A minibinder for a Mesohalobacter halotolerans glycosyltransferase

The starting design is a helical minibinder of 63 residues that lies along a family 4 glycosyltransferase from Mesohalobacter halotolerans. All structures and outcomes here are model predictions, and experiments might show something different.

Target sequence: MWSSHNLWCKHLEYIQNFSLGSKSYQNEQNIQLKGHSQAFKIIHVTNLRSQKDHLTALKAIKQLVGDGIVLSYHLIGGYDKNSEYYKNLINFIQKHHLEKYVFIYGSQTNIAGLLEQADMALLSSVSEGLPVSLIEYAQAKLLLVVTDVGQCKDVVGDFGLVVNPSNNEELVKAITYNYKHPEDASKNAEKLY

Starting binder sequence: HLTEEERRALRMIMEMLTPMAYAQMDIYQNDPEVQADPEKFERAERIVIILLRAMFMVQPALN

The two are predicted to dock like this:
Amino acid sequence: MWSSHNLWCKHLEYIQNFSLGSKSYQNEQNIQLKGHSQAFKIIHVTNLRSQKDHLTALKAIKQLVGDGIVLSYHLIGGYDKNSEYYKNLINFIQKHHLEKYVFIYGSQTNIAGLLEQADMALLSSVSEGLPVSLIEYAQAKLLLVVTDVGQCKDVVGDFGLVVNPSNNEELVKAITYNYKHPEDASKNAEKLY
Amino acid sequence: HLTEEERRALRMIMEMLTPMAYAQMDIYQNDPEVQADPEKFERAERIVIILLRAMFMVQPALN
Repeated sequence: MWSSHNLWCKHLEYIQNFSLGSKSYQNEQNIQLKGHSQAFKIIHVTNLRSQKDHLTALKAIKQLVGDGIVLSYHLIGGYDKNSEYYKNLINFIQKHHLEKYVFIYGSQTNIAGLLEQADMALLSSVSEGLPVSLIEYAQAKLLLVVTDVGQCKDVVGDFGLVVNPSNNEELVKAITYNYKHPEDASKNAEKLY
Repeated sequence: HLTEEERRALRMIMEMLTPMAYAQMDIYQNDPEVQADPEKFERAERIVIILLRAMFMVQPALN
């Protein structure tokens, strides 16, 4: 609805507020991604909820570690440490000895700084419309894997890999491909040019 | 084989697109008038898709 002045006023208001917030974030703490410095670093920016399906991602990480790939998986977002979902994630990490590969940070304000340190971004949700995390991911030079849910394929199809939800085997293949072909992100820019 | 000047221009474009994308995402997700009207909802969704695709097109050019 382009004729609504409320829509344009909200755009102007957010642009102004974002500029001020961006300056503030530049002065906040710089958190370093943990783990092996040479690891292929996968970042996943979302609150820890069952819809986001971190468990399917953990199954993929377990297999990739077992295959000898040097990687790390970084979960950025709020969580309830008393929830069954969080407890299930921790139990999986402990049961399969993934503590040296999987790191949970909680809510962070300098998302841009964390994204700059990563190699690949992940969205593994079983349902979405258009998730806000895609805005975060688009701001950094990242390889990308998303699930085929909501409108994610329409946004990401030319810029990353799309896998079926709940399918850790497809995640393994997609992550392995990105690990072996890190140049694909820059090739998309050449197509635009 | 983008020049440094071209990369700087794309960074400026990204900086302009980013707040627009956040603003449009908030409208898409939270505006009651948009949520109540299927035509407004579809247009808001399409605008978010356009902004996100533009951001992803620019992203690989940033070194």

The binder's first helix runs past the target's His11, Tyr14 and Phe18 and on to its Leu130 and Ile135. The binder's third helix covers a largely hydrophobic patch that includes Leu134, Ala138, Val155 and Phe159. Each round mutates the current lead, the best design so far, and is judged against it. Mutated residues always belong to the binder.

1. We try tyrosine in place of Met14, methionine in place of Tyr28 and valine in place of Met57. The predicted verdict is a loss. Tyr14 hydrogen-bonds to the target backbone at Ala138 and Gln139, which methionine only grazed, while Met28 and Val57 keep their predecessors' partners. However, the binder's Gln29 loses its backbone hydrogen bond and its Gln59 trades one for another. New bonds evidently need not mean a better design.

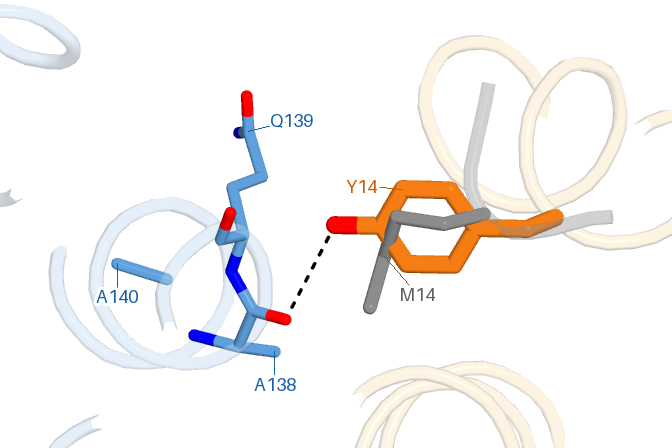
Tyrosine in place of Met14 beside the target's Ala138, Gln139 and Ala140, with the old side chain gray, the new one orange and target residues blue. Dashes in these pictures mark polar contacts in a single prediction; the text goes by what most predictions agree on, which may be fewer bonds.

2. As far as binding goes, phenylalanine in place of both Pro19 and Ala21, with isoleucine in place of Gln59, is predicted to be highly detrimental. The binder finds no reliable placement. Pro19 and Ala21 sat against the target's Ile15 and Ile135, where large rings may not fit. Isoleucine also cannot make Gln59's side-chain hydrogen bonds to the target backbone at Tyr137 and Ala140.

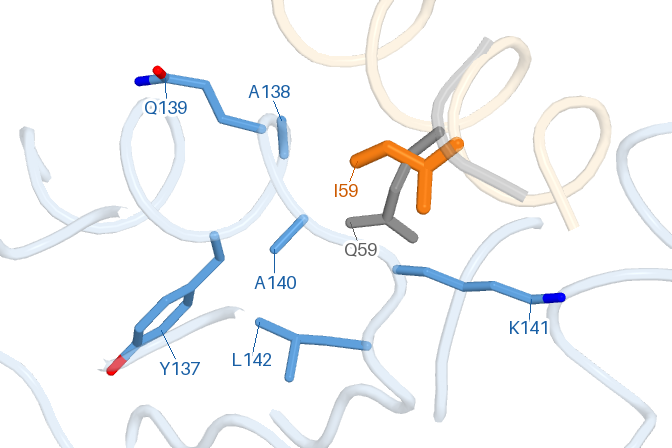
Isoleucine in place of Gln59, overlaid on the earlier pose near the target's Tyr137, Ala140 and Lys141.

3. Serine in place of Asp26, isoleucine in place of Gln29 and phenylalanine in place of Glu45: predicted binding deteriorates sharply. Asp26 hydrogen-bonded to the target's Tyr14, Gln29 bonded to its Leu130 backbone, and Glu45 rested on its Gln151. Two of these polar residues become hydrophobic, which may suit the site poorly, but without a dependable pose the cause stays open.

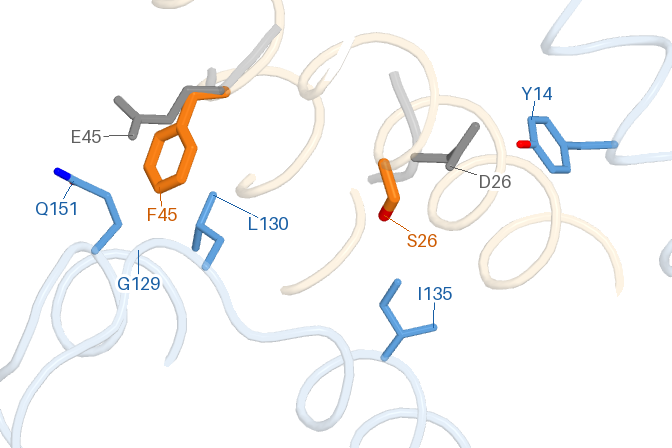
Phenylalanine in place of Glu45 and serine in place of Asp26, overlaid on the earlier pose near the target's Gln151 and Tyr14.

4. We try histidine in place of Tyr22, phenylalanine in place of Met55 and leucine in place of Met57. The predicted verdict is a large loss. His22 still meets the target's Phe18 and Ile135 but lacks tyrosine's hydrogen bond to Gln139. Phe55 touches Gln139 instead of Ile135 and Ala138, suggesting that a rigid ring cannot settle where flexible methionine did. Leu57 stays on the target's Phe159, while the binder's Arg53 loses its salt bridge to the target's Asp158.

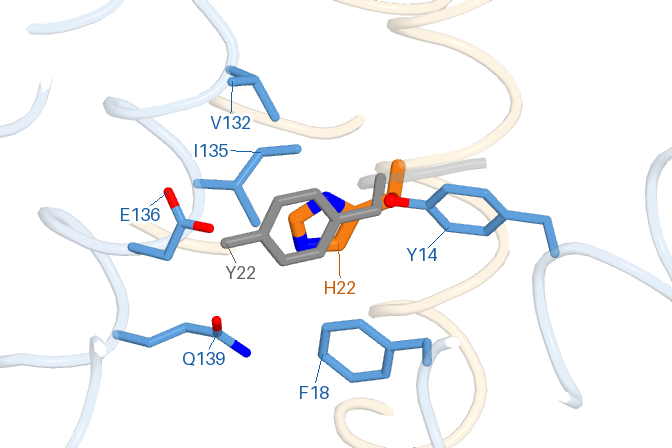
Histidine in place of Tyr22 among the target's Phe18, Ile135 and Gln139.

5. For binding, methionine in place of Glu6, tryptophan in place of Phe56 and lysine in place of Leu62 are together expected to be very harmful. The pose shifts. Trp56 gains a bond to the target's Leu142 backbone but gives up Phe56's contacts with Leu144 and Val155, perhaps because the larger ring fits that pocket badly. Lys62 newly reaches the target's Ala118, Lys141 and Leu142, and position 6 remains out of steady contact.

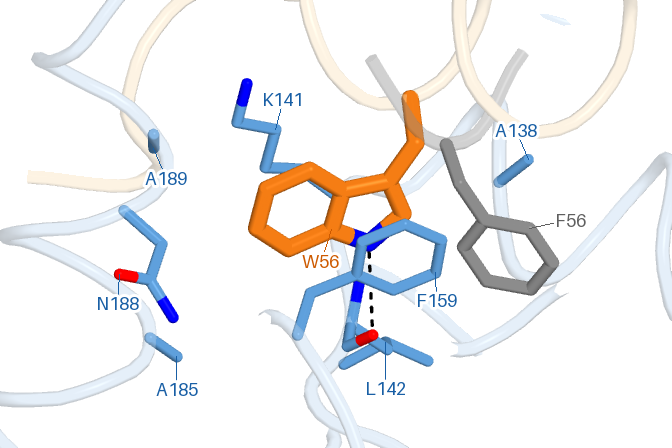
Tryptophan in place of Phe56 near the target's Ala138, Lys141, Leu142 and Phe159.

6. Asparagine in place of Tyr22, glutamate in place of Asp31 and valine in place of Phe56: modelled binding falls far below the current lead. No trustworthy pose emerges. Asp31 hardly touched the target, so the likelier cause is the removal of two aromatic rings, whose hydrophobic surface the smaller side chains cannot supply.

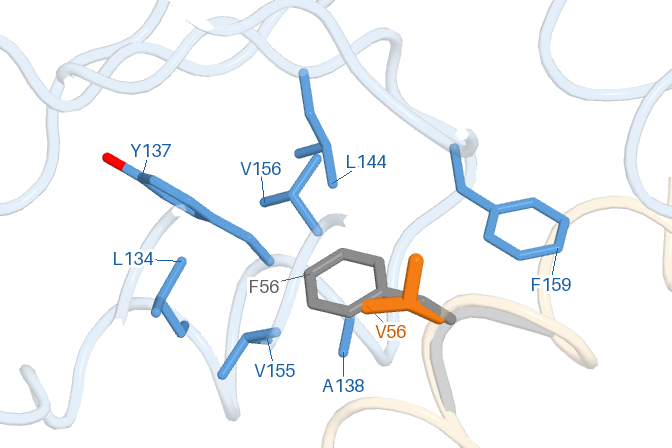
Valine in place of Phe56, with the target's Ala138, Leu144, Val155 and Phe159.

7. We try tyrosine in place of both Gln24 and Leu52. The predicted verdict is a heavy loss. Tyr24 rests on the target's His11 without glutamine's hydrogen bond. Tyr52 keeps leucine's partners, the target's Leu134, Ile135 and Val155, and adds a bond to the Pro131 backbone. Its bulk may disturb the surrounding fit, since the binder's Met25 leaves Ile135 and Arg53 again loses its salt bridge.

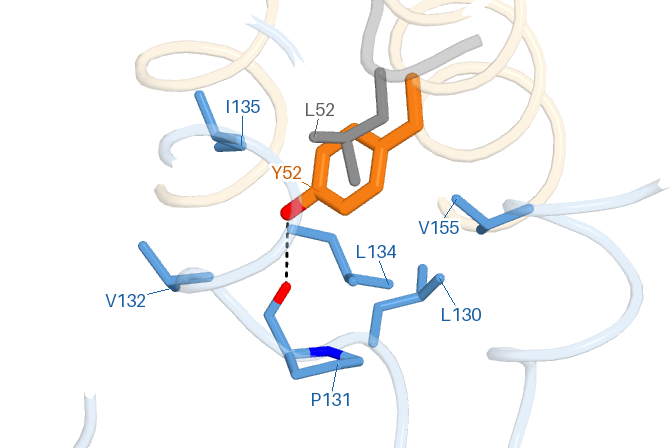
Tyrosine in place of Leu52 among the target's Pro131, Leu134, Ile135 and Val155.

8. As far as binding goes, valine in place of both Ile47 and Ile49 is predicted to be about neutral. Position 47 has no steady target contact either way. Val49, one carbon smaller, still touches the target's Leu130, Gln151 and Val155, so a little trimming seems tolerable. The starting design remains the current lead.

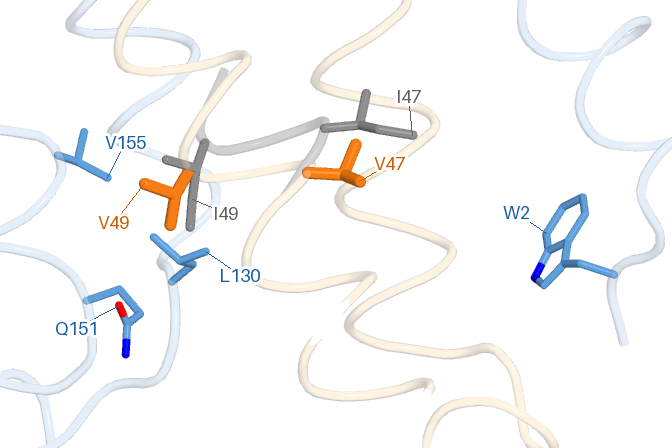
Valine in place of Ile49 and Ile47, with the target's Trp2, Leu130, Gln151 and Val155.

9. Arginine in place of both Glu15 and Glu45, and leucine in place of Val48: predicted binding improves. Arg15 only brushes the target's Phe18, while Arg45 and Leu48 keep the old partners, Gln151 and Leu130. Leucine may cover Leu130 better and favors a helix more than valine does, but the contacts do not single out a cause. The binder's Gln29 loses its hydrogen bond here too, so that bond appears dispensable. All three mutations carry forward into the current lead.

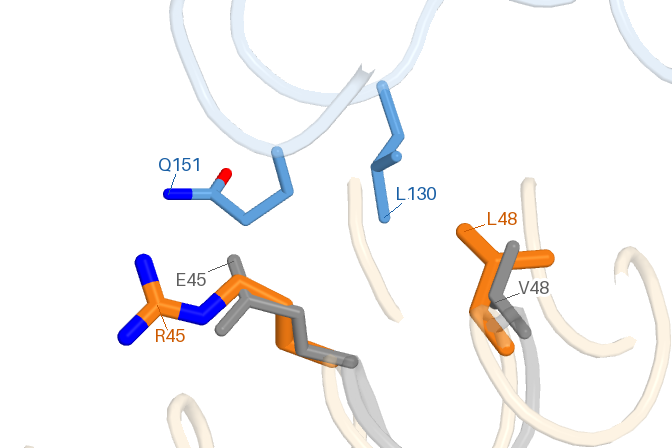
Arginine in place of Glu45 and leucine in place of Val48 beside the target's Gln151 and Leu130.

10. We try glutamate in place of Met25, arginine in place of Glu33 and methionine in place of Asn63. The predicted verdict is a large loss. The binder's position becomes uncertain. Glu33 and Asn63 were at the periphery, whereas Met25 nestled among the target's Leu130, Val132 and Ile135. Putting a charge among those hydrophobic side chains is the most plausible problem.

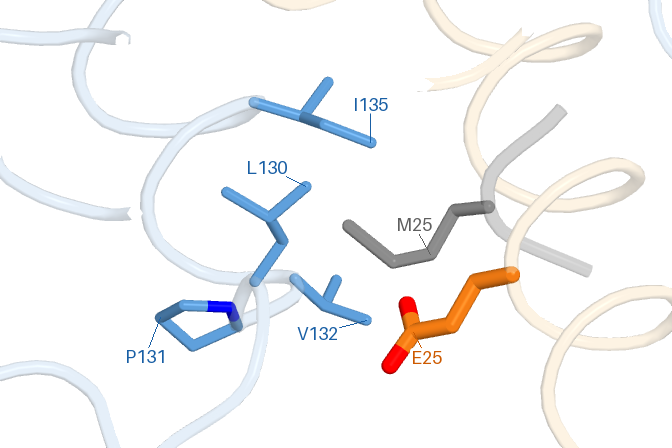
Glutamate in place of Met25, overlaid on the earlier pose by the target's Leu130, Val132 and Ile135.

11. For binding, tryptophan in place of both Thr18 and Leu48 is expected to be strongly detrimental. Trp18 keeps the target's Phe18 and Gln139 and adds a bond to its Ile135 backbone. Trp48 spreads from the target's Leu130 to Ile135 and Val155. Meanwhile the binder's Ile49 leaves Leu130 and its Met55 leaves Ile135, so the big rings may be displacing useful neighbors.

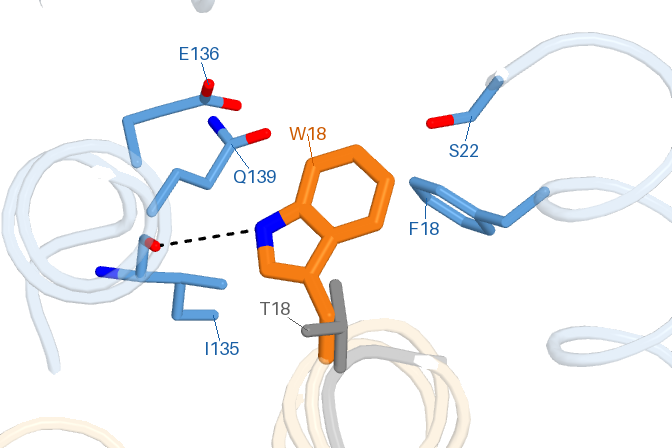
Tryptophan in place of Thr18 near the target's Phe18, Ile135 and Gln139.

12. Methionine in place of Leu51 and isoleucine in place of Leu52: modelled binding holds roughly steady. Position 51 still only skims the target's His11. Ile52 matches leucine in size and hydrophobicity and retains the target's Leu134, Ile135 and Val155, which probably explains the tolerance. Neither mutation is kept.

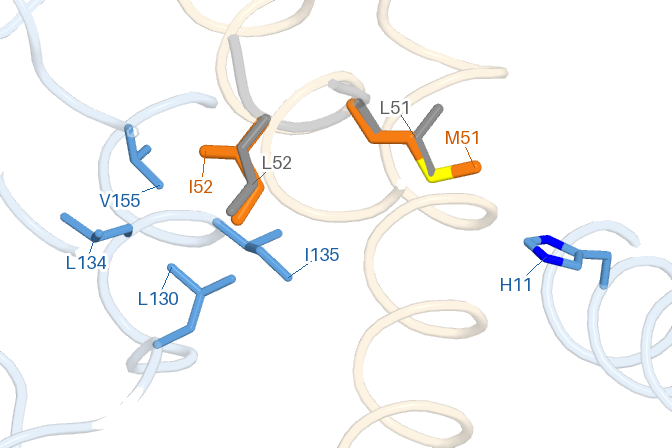
Isoleucine in place of Leu52 and methionine in place of Leu51, with the target's His11, Leu134, Ile135 and Val155.

13. We try valine in place of Tyr22 and lysine in place of Leu52. The predicted verdict is a severe loss. No convincing complex forms. Valine probably cannot span the target's Tyr14 and Ile135 as Tyr22 does in the current lead, and lysine brings a charge to leucine's hydrophobic seat. Either could be responsible.

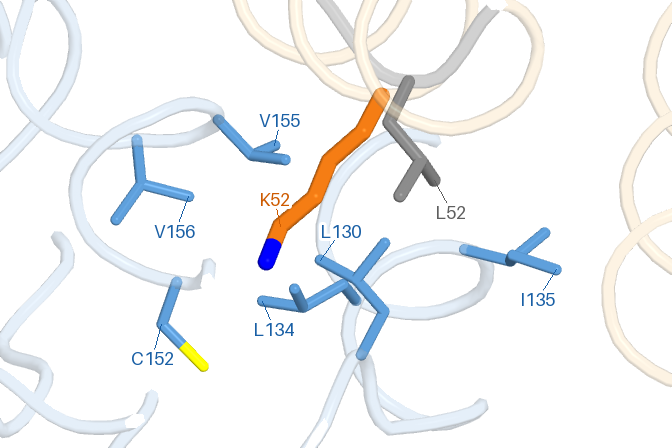
Lysine in place of Leu52, overlaid on the earlier pose near the target's Leu134, Ile135 and Val155.

14. As far as binding goes, aspartate in place of Tyr22 with glutamate in place of Asp31 is predicted to be very damaging. Asp22 loses the target's Tyr14 and scarcely reaches Ile135. The pose shifts, and the binder's Thr18, Pro19 and Ala23 also lose contacts. Position 31 makes no steady contact before or after, which points toward the missing ring as the cause.

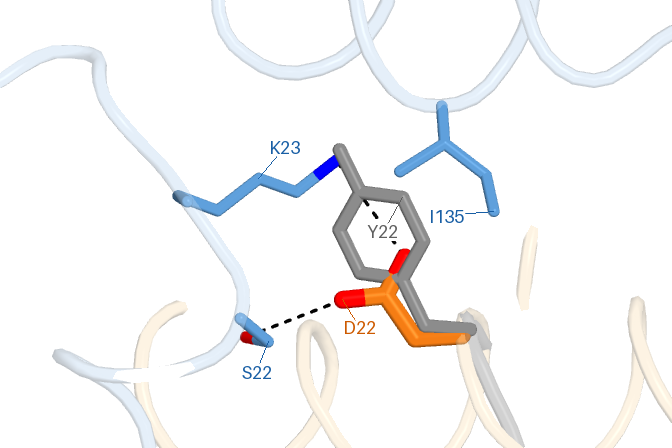
Aspartate in place of Tyr22, with the old binder overlaid on the new pose near the target's Ser22, Lys23 and Ile135.

15. Proline in place of Glu4 and alanine in place of Pro60: predicted binding improves over the current lead. Ala60 rests on the target's Phe159, where the lead's proline had no steady contact. Removing proline may let the end of the third helix form more regularly. Pro4 stays off the target, near the start of the first helix, where proline is generally well tolerated. Elsewhere the binder's Tyr28 returns to the target's Leu130 and bonds to its backbone, while contacts with Tyr14 and Phe18 thin out. The credit cannot be divided, and both mutations carry forward.

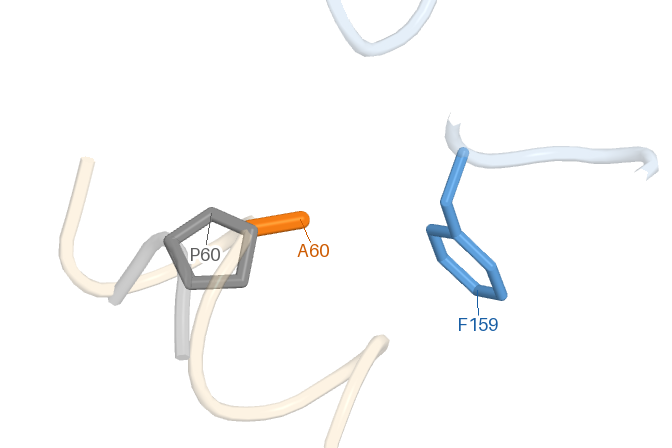
Alanine in place of Pro60 beside the target's Phe159.

16. We try arginine in place of Ile27, lysine in place of Leu52 and tyrosine in place of Phe56. The predicted verdict is a large loss. The binder has no reliable pose. Ile27 lay against the target's His11, and Leu52 and Phe56 covered the hydrophobic patch around its Val155. Burying lysine's charge or tyrosine's hydroxyl there is probably costly, although neither is tested alone.

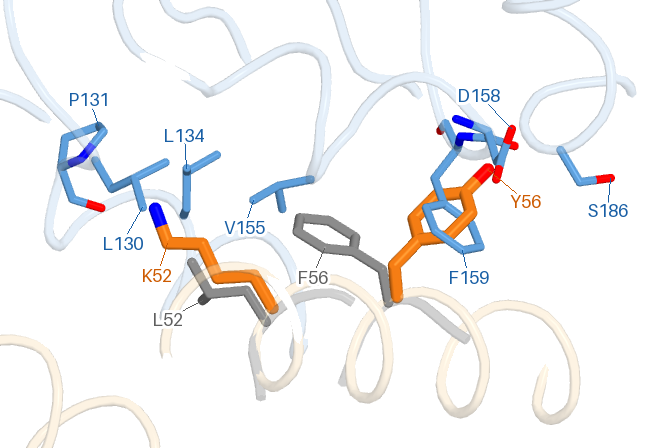
Tyrosine in place of Phe56 and lysine in place of Leu52, overlaid on the earlier pose near the target's Leu134, Val155 and Phe159.

The best design overall comes from round 15 and carries Pro4, Arg15, Arg45, Leu48 and Ala60. It is predicted to bind far better than the start, with a confidently modelled interface.

Final binder sequence: HLTPEERRALRMIMRMLTPMAYAQMDIYQNDPEVQADPEKFERARRILIILLRAMFMVQAALN

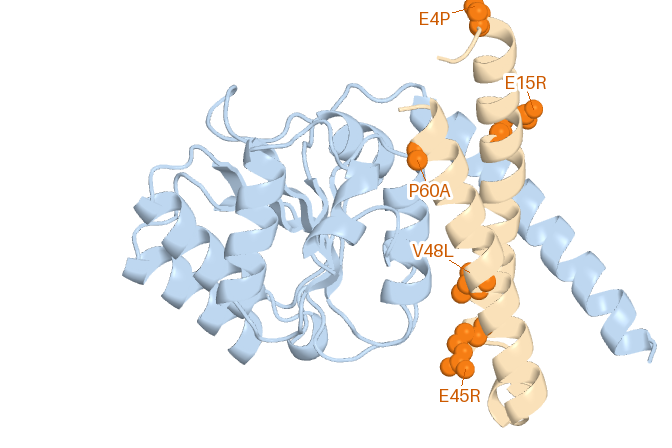
The final complex, with the target pale blue, the binder pale orange and side chains that differ from the start as orange spheres.

What does this target want? Every round changes several residues, so lessons about single positions are inferences. The predictions favor hydrophobic cover over the target's Leu130, Leu134, Ile135, Val155 and Phe159. On the binder, that means methionine at 25, leucine or isoleucine at 52 and phenylalanine at 56, supported by leucine at 48, isoleucine or valine at 49, methionine at 55 and alanine at 60. They also favor tyrosine at 22, since every variant that replaces it fares much worse.

Around that core, the best design has polar links from the binder's Tyr28 to the target's Leu130 backbone, from Arg45 to Gln151 and from Arg53 to Asp158. The predictions argue against charges at binder positions 25 and 52, shrinking the rings at 22 and 56, and bulkier aromatics at closely fitted positions such as 48, 52 and 56, even when these add hydrogen bonds.